Side-chain swaps in a nanobody designed against a colicin immunity protein

The starting design was a 117-residue nanobody (VHH), modelled against several strands and adjoining loops of a colicin immunity protein from the Rhizobium/Agrobacterium group. All structures and binding outcomes here were computed predictions, not measurements.

Target sequence: MSIYGHWEVHVDAEDFFRMKRISITPDAAVEVCRLATERGLLISRIEGGLGDARGFESRLDCIWDGDDPPVDCHRMHQNNFHAATYVREKAGSHNAFVILAVPFDRTG

Starting nanobody: DVQLVESGGGVVQPGGSLRLSCVASGYIFRYLSMGWYRQAPGKEREKVAHISIDGSTRYADSAKGRFTISRDESKNTVYLQMNSLRPEDTAAYYCRARVAFSFDKYWGQGTLVTVSS

Predicted complex (target, then binder):
Amino acid sequence: MSIYGHWEVHVDAEDFFRMKRISITPDAAVEVCRLATERGLLISRIEGGLGDARGFESRLDCIWDGDDPPVDCHRMHQNNFHAATYVREKAGSHNAFVILAVPFDRTG
Amino acid sequence: DVQLVESGGGVVQPGGSLRLSCVASGYIFRYLSMGWYRQAPGKEREKVAHISIDGSTRYADSAKGRFTISRDESKNTVYLQMNSLRPEDTAAYYCRARVAFSFDKYWGQGTLVTVSS
């Protein structure tokens, strides 16, 4: 999915949000945080937890809140760097993550 | 529903101190991450400080070194200790909560801080 093609009002908010609500591995989560900056996205929330064959459970000891848009590009980069760092620090005790990412340049 | 009630605002001289309080109710306090925001007349609301559920803190550059956010689980309260106040700190200060496992945000009614000589 191209972020450019889903930036439109009716596509970006709902489709993007739904696609970003799946649980992902720690390595994938770090990569999402890294790629978010290139795609103009601000990491707003990270929830980590424990997943196995039965499902995923978010844990209270792994909840991270990012900055609120709008922010400038420097602050977006700094925020997303801290998000990736947080995932790395929690990866030893949490094996799955859910991430919320939003456009950096508009209230949302 | 989370209800947030701020207090502790007032008028203070430059260089002075104030401590703001925000009492939270309507949800289990340990499931709330909390922050302080402010809005001066004609300006957009901006984050001042944030305290996560695990106790970690973050500050806006304008607040770093002068303001301290803290929480007291026994009183369901988050504080903002503001030291070395400046006229540009004059604003309405708002408490905000985010609930664990939810993307909902809740706001208090605000408390006014005026820093003037």

Residues were numbered sequentially along each chain, not by an antibody scheme. The binder's CDR3 lay along a target strand, with Arg98 hydrogen-bonded to the backbone of target Ser44, and the backbones of Phe101 and Ser102 bonded to target Glu47 and Arg45, respectively. Binder Tyr31, Ile53 and Phe101 gathered around target Leu60, while binder Phe103 rested on target Arg45 and Leu100.

An acidic stretch of the target supplied most other contacts. Its Asp65 engaged binder Ser33, His50, Arg58 and Arg98, its Asp67 paired with binder Lys47, and its Asp68 met binder Tyr37, Arg96 and Lys105. Each mutant was made from, and compared with, the best design so far, called the parent sequence.

(1) Swapping arginine 98 to phenylalanine in CDR3 gave a large decline in predicted binding. Although close to the like charge of target Arg45, the arginine had formed a salt bridge with target Asp65 and a hydrogen bond to the Ser44 backbone. The mutant could not be placed on the target with confidence, plausibly because a phenyl ring can supply neither interaction.

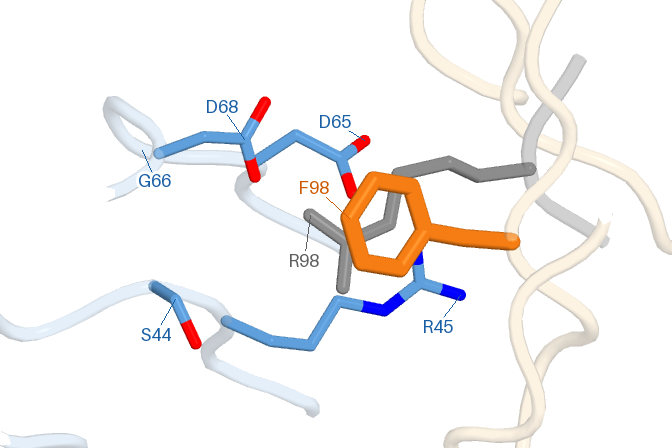
Binder arginine 98 (gray) to phenylalanine (orange), with target Ser44, Arg45, Asp65, Gly66 and Asp68 in blue. Here and below, any dashes link polar atoms that lie close in one sampled model; only those that persist from model to model count as bonds in the text.

(2) Arginine 30 to tryptophan, together with arginine 98 to tyrosine, appeared to impair modelled binding severely. Arg30 in CDR1 had only grazed target Leu60, whereas Arg98 had linked target Ser44 and Asp65. No reliable pose emerged. Loss of Arg98 was the likelier cause, given mutant 1, although the two swaps were not separated.

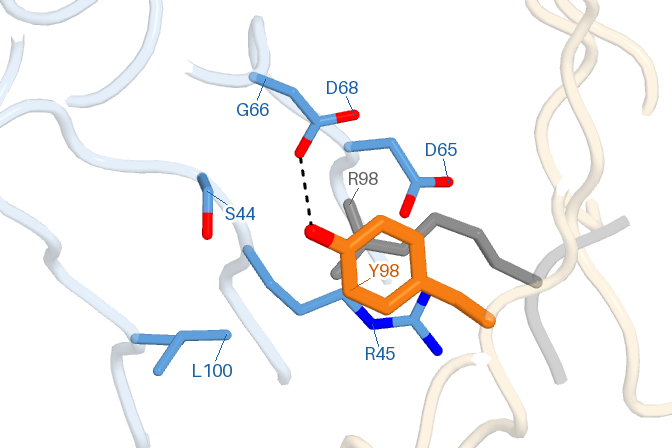
Arginine 98 to tyrosine, with target Ser44, Arg45, Asp65 and Asp68.

(3) Valine 99 to proline, when placed in the parent sequence, shifted predicted binding favorably. The CDR3 valine had made marginal contact with target Arg45, and the proline formed a backbone hydrogen bond to it. Target Ile63 also exchanged binder Phe101 for Ile53 as a packing partner. Proline restricts backbone rotation and may have held the loop in a shape suited to the target strand. Pro99 was carried forward.

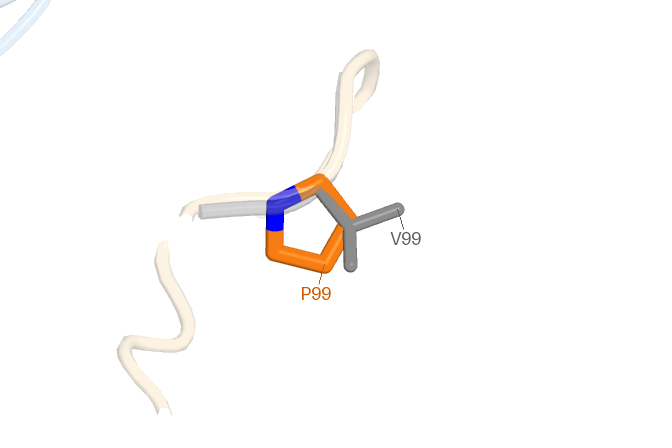
Valine 99 to proline, with no target residue near enough to be drawn.

(4) For arginine 30 to alanine with arginine 58 to isoleucine, the prediction was essentially no effect. Binder Arg30 had brushed target Leu60, and Arg58 in CDR2 had hydrogen-bonded to the backbone of target Asp65. Neither replacement kept a steady contact, and binder Ile53 came away from target Ile63. Both arginines therefore seemed dispensable, but the parent sequence was retained.

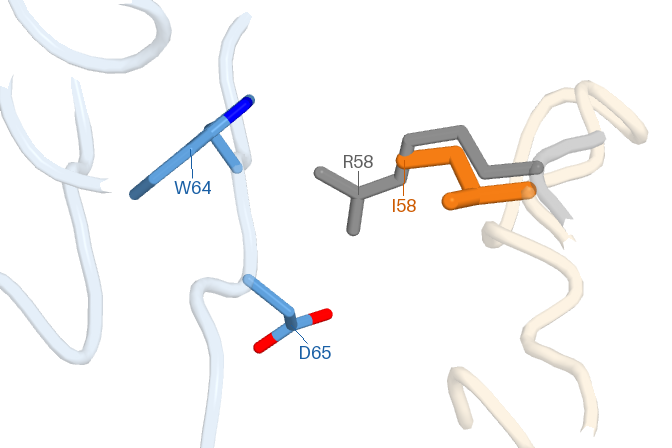
Arginine 58 to isoleucine, with target Trp64 and Asp65.

(5) Changing phenylalanine 103 to histidine brought a decline in computed binding. The CDR3 phenylalanine had packed against target Arg21, Arg45 and Leu100, of which histidine kept only Leu100. Binder Arg98 also stopped packing against target Asp65, and binder Ser102 lost its backbone bond to target Arg45. The smaller, more polar ring probably made a poorer cover for the arginines' aliphatic stems.

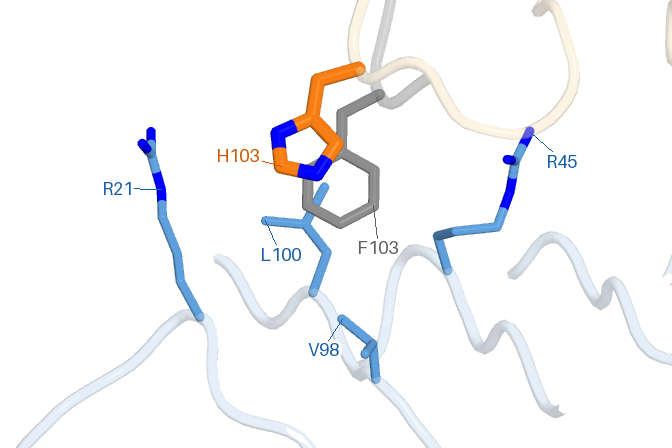
Phenylalanine 103 to histidine, with target Arg21, Arg45, Val98 and Leu100.

(6) Arginine 98 to leucine appeared to impair predicted binding. Leucine still lay against target Arg45 and made a backbone hydrogen bond to it, but the bonds to target Ser44 and the salt bridge to Asp65 were gone. So was the backbone bond from binder Ser102. Removing a positive charge from beside target Arg45 apparently did not repay these losses.

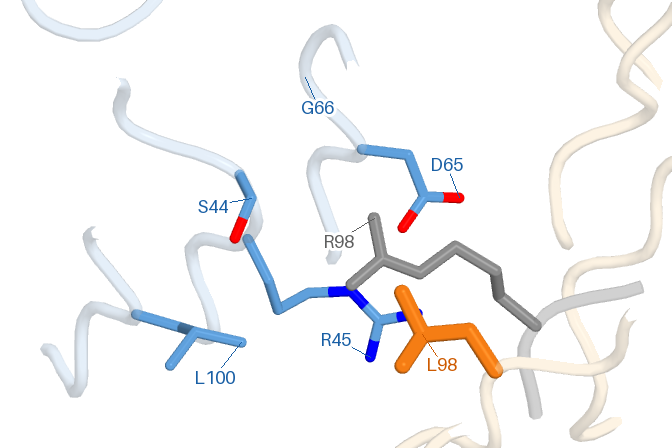
Arginine 98 to leucine, with target Ser44, Arg45, Asp65, Gly66 and Leu100.

(7) Arginine 98 to threonine, introduced into the parent sequence, shifted modelled binding very unfavorably. Of the arginine's contacts, only packing against target Arg45 survived. Threonine is polar but short and uncharged, so the result suggested that this position needed reach and charge to join target Ser44 and Asp65.

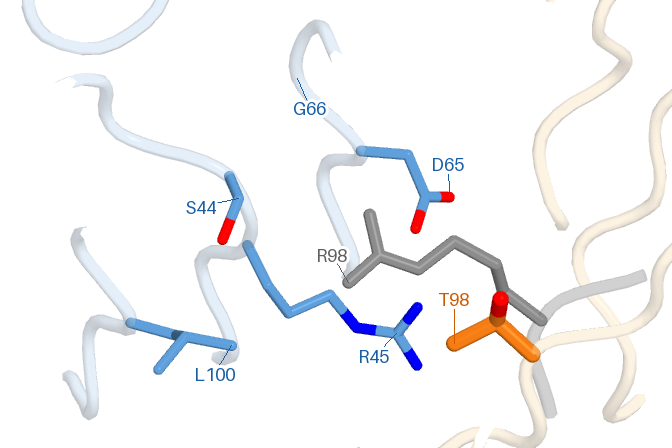
Arginine 98 to threonine, with target Ser44, Arg45, Asp65, Gly66 and Leu100.

(8) For alanine 100 to phenylalanine with serine 102 to lysine, the prediction was strongly unfavorable. In CDR3, Ala100 had lightly touched target Arg45, Glu47, Leu60 and Ile63, and the Ser102 backbone had bonded to Arg45. The mutant had no dependable pose from which to read contacts. Crowding by the ring and repulsion between lysine and target Arg45 were both possible, and neither swap could be singled out.

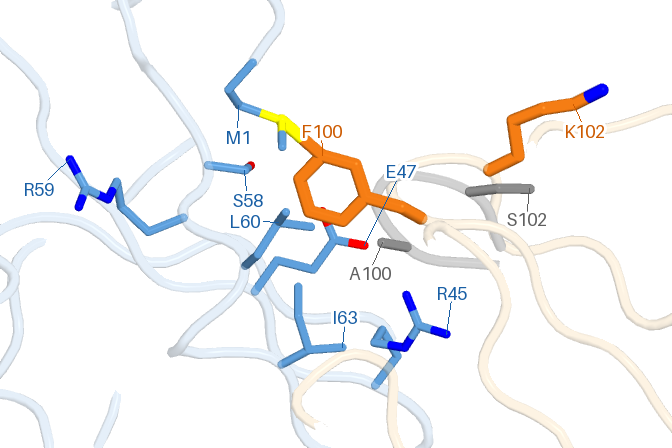
Alanine 100 to phenylalanine and serine 102 to lysine, with target Arg45, Glu47, Leu60 and Ile63.

(9) Swapping phenylalanine 101 to leucine and serine 102 to threonine produced a decline in predicted binding. Binder Leu101 kept the backbone bond to target Glu47 and the contact with Ser58, but packed against target Ile3 in place of Leu60. Binder Thr102 only skimmed target Arg45, without the serine's backbone bond. Either loss could have contributed.

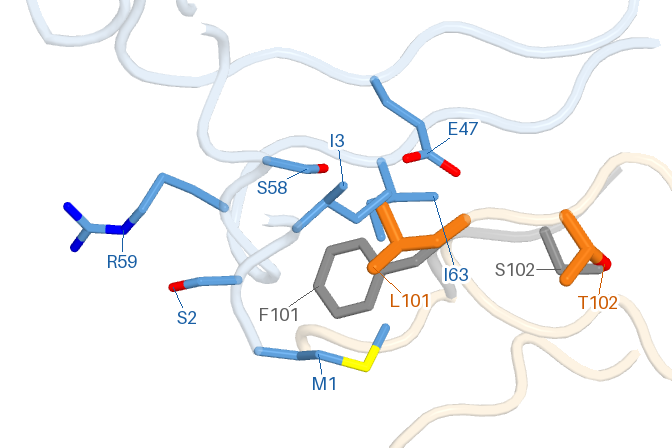
Phenylalanine 101 to leucine and serine 102 to threonine, with target Met1, Ile3, Glu47 and Ser58.

(10) Alanine 100 to leucine appeared to weaken computed binding greatly. The leucine packed against target Ile63, and binder Asp54 gained contacts with target Asp61 and Tyr86. However, CDR3 lost the packing of Arg98 against target Asp65, that of Phe101 against target Leu60, and the bond from Ser102 to target Arg45. The added bulk seemed to displace the surrounding loop.

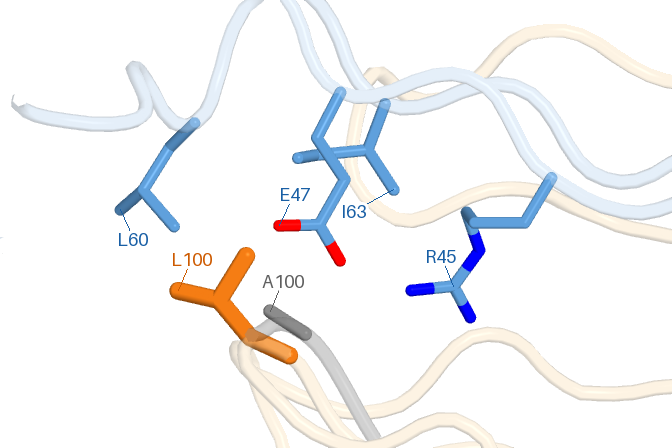
Alanine 100 to leucine, with target Arg45, Glu47, Leu60 and Ile63.

(11) Alanine 100 to asparagine, when placed in the parent sequence, shifted predicted binding sharply for the worse. Alanine had fitted among target Arg45, Glu47, Leu60 and Ile63, whereas the asparagine mutant yielded no trustworthy pose. Since polar and nonpolar replacements had both fared badly, size was the likely constraint.

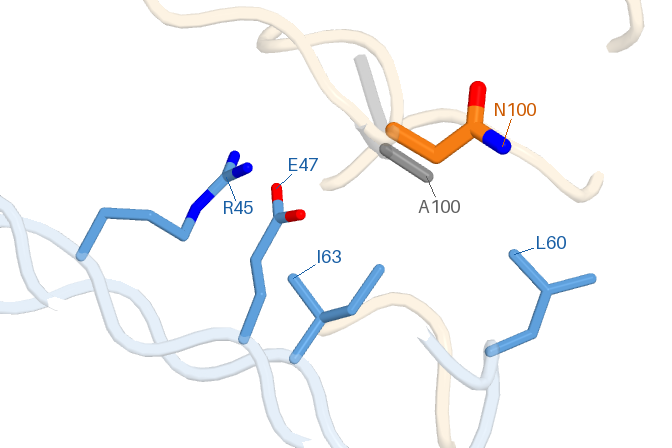
Alanine 100 to asparagine, with target Arg45, Glu47, Leu60 and Ile63.

(12) For histidine 50 to asparagine with phenylalanine 101 to isoleucine, the computed effect was highly unfavorable. His50 in CDR2 had packed against target Asp65, which asparagine scarcely reached, and binder Arg98 lost its packing there too. Binder Ile101 kept its contacts with target Glu47 and Ser58 but traded Leu60 for Met1. Both the acidic stretch and the hydrophobic patch were disturbed, so the decline could not be assigned to one swap.

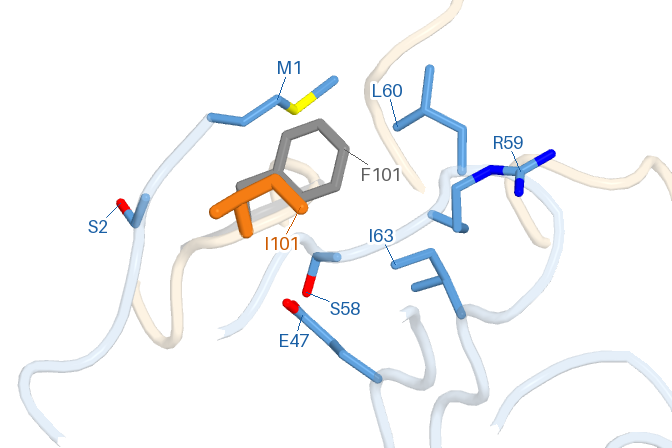
Phenylalanine 101 to isoleucine, with target Met1, Glu47, Ser58 and Leu60.

(13) Changing isoleucine 53 to glutamate in CDR2 led to a steep decline in modelled binding. Glutamate still lay against target Leu60 and Ile63 and gained a salt bridge with Arg45, but it brought negative charge close to target Asp65. Binder Arg98 lost its packing against that aspartate, and binder Ser102 and Phe103 lost contacts with target Arg45. A carboxylate between hydrophobic and acidic neighbors probably cost more than the salt bridge returned.

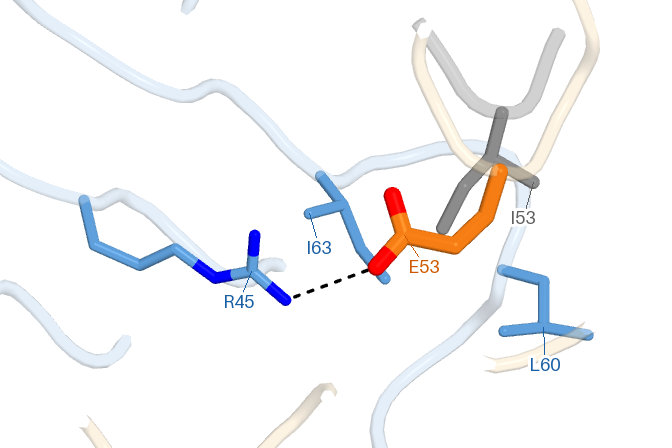
Isoleucine 53 to glutamate, with target Arg45, Leu60 and Ile63.

(14) Serine 33 to asparagine, combined with phenylalanine 103 to leucine, appeared to leave predicted binding about the same. Asn33 in CDR1 preserved the hydrogen bond to target Asp65 and added one to the Ile63 backbone. Binder Leu103 retained target Leu100 but gave up Arg21 and Arg45. Elsewhere, binder Asp54 met target Asp61 and formed a salt bridge with Lys90, and binder Ala100 settled against target Ile63. Gains and losses may have cancelled, and neither swap was kept.

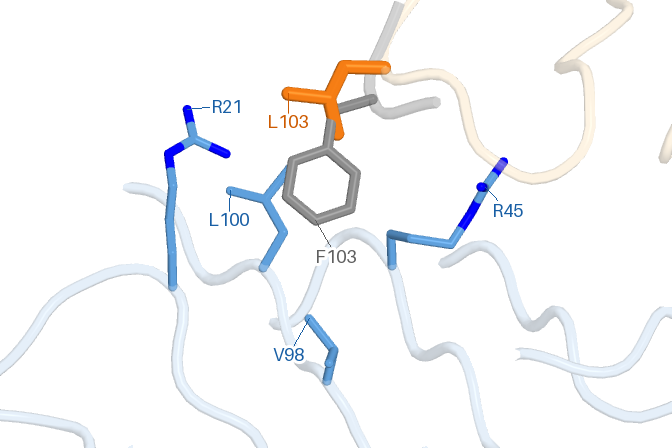
Phenylalanine 103 to leucine, with target Arg21, Arg45, Val98 and Leu100.

(15) Serine 102 to threonine, placed alone in the parent sequence, shifted computed binding favorably. Both residues made the same backbone hydrogen bond to target Arg45, so the contacts did not explain the gain. The result did suggest that the decline in mutant 9 had come from binder Leu101, alone or in combination with the threonine. Thr102 was carried forward alongside Pro99.

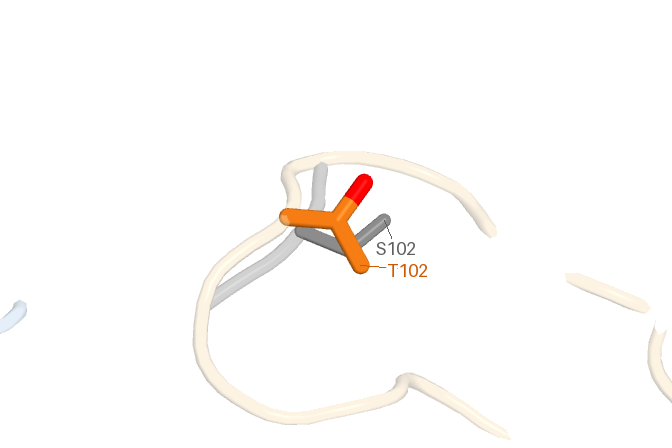
Serine 102 to threonine, with no target residue near enough to be drawn.

(16) For arginine 30 to serine with lysine 105 to serine, the prediction was favorable. Binder position 30 had no steady contact before or after, and Ser105 in CDR3 gave up the lysine's salt bridge with target Asp68. Binder Lys47 also lost its bridge to target Asp67, and binder Thr102 its backbone bond to target Arg45. In return, binder Phe103 gained packing against target Tyr4 and Ile99, which may have outweighed the polar losses. Both swaps were carried forward, with their separate contributions unresolved.

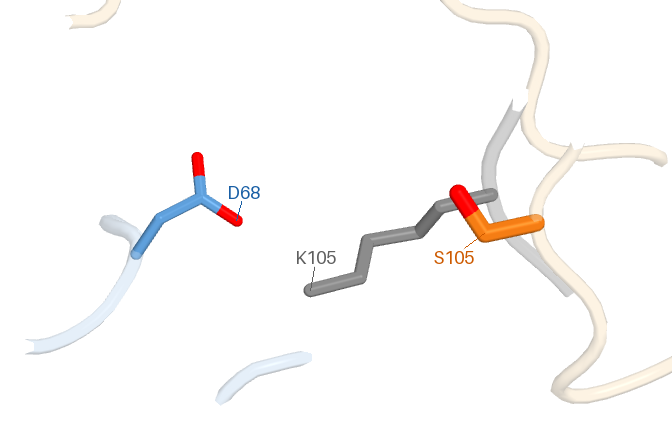
Lysine 105 to serine, with target Asp68.

(17) Proline 99 to valine, a return to the starting residue, appeared to impair predicted binding severely. Valine kept the backbone bond to target Arg45, but neighboring Arg98 lost its own. Binder Ile53 came off target Leu60, and binder Phe103 exchanged target Tyr4 for Arg21. These scattered changes supported the inference that proline acted through the shape of the loop.

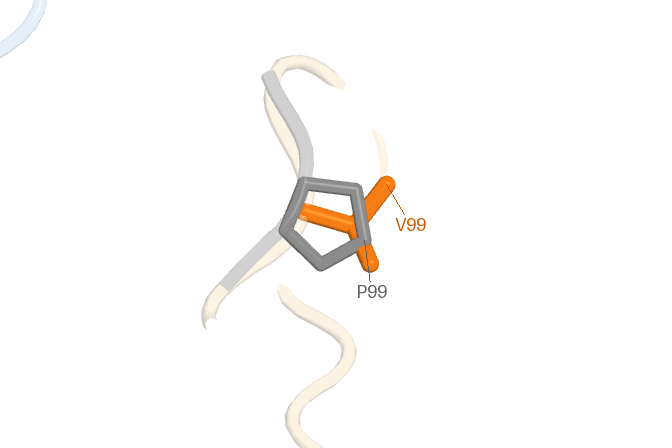
Proline 99 to valine, with no target residue near enough to be drawn.

The best design overall was mutant 16, which carried arginine 30 to serine, valine 99 to proline, serine 102 to threonine and lysine 105 to serine. It was predicted to bind far better than the starting design, and its interface was modelled with confidence.

Final nanobody: DVQLVESGGGVVQPGGSLRLSCVASGYIFSYLSMGWYRQAPGKEREKVAHISIDGSTRYADSAKGRFTISRDESKNTVYLQMNSLRPEDTAAYYCRARPAFTFDSYWGQGTLVTVSS

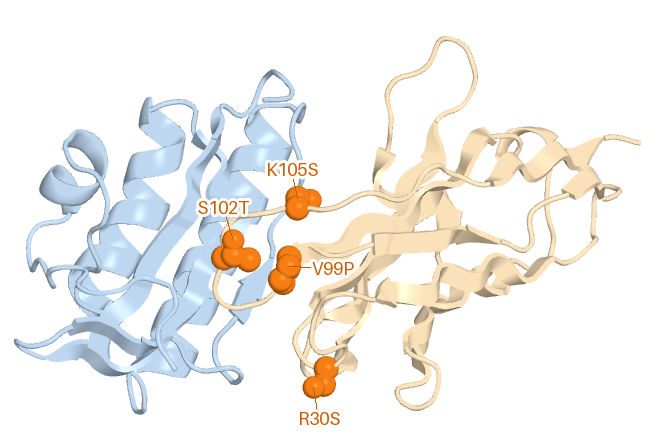
The final complex, with the target in pale blue, the binder in pale orange and the side chains that differ from the start as orange spheres.

Against this target, the predictions favored a CDR3 fitted closely to the strand bearing target Ser44, Arg45 and Glu47. Binder position 98 did best with arginine, which joined target Ser44 and Asp65. Proline was preferred to valine at 99, probably for loop shape, and threonine to serine at 102, while 100 called for a side chain as small as alanine. Phenylalanine was favored at 101, against target Met1, Ile3 and Ser58 to Leu60, although alternatives were tried only in pairs. Position 103 suited a hydrophobic side chain over target Leu100, with phenylalanine also reaching target Tyr4, Arg45, Val98 and Ile99.

Around this loop, the favored design kept hydrophobic Ile53 on target Leu60 and Ile63, and hydrogen bonds from Ser33 and His50 to target Asp65. Binder Tyr37, Lys47 and Arg96 engaged target Asp68, while the positive charges at binder positions 30, 58 and 105 appeared expendable. The predictions argued against replacing binder Arg98, enlarging Ala100, returning Pro99 to valine, putting histidine at 103, or placing an acidic side chain at 53, even one that gained a salt bridge.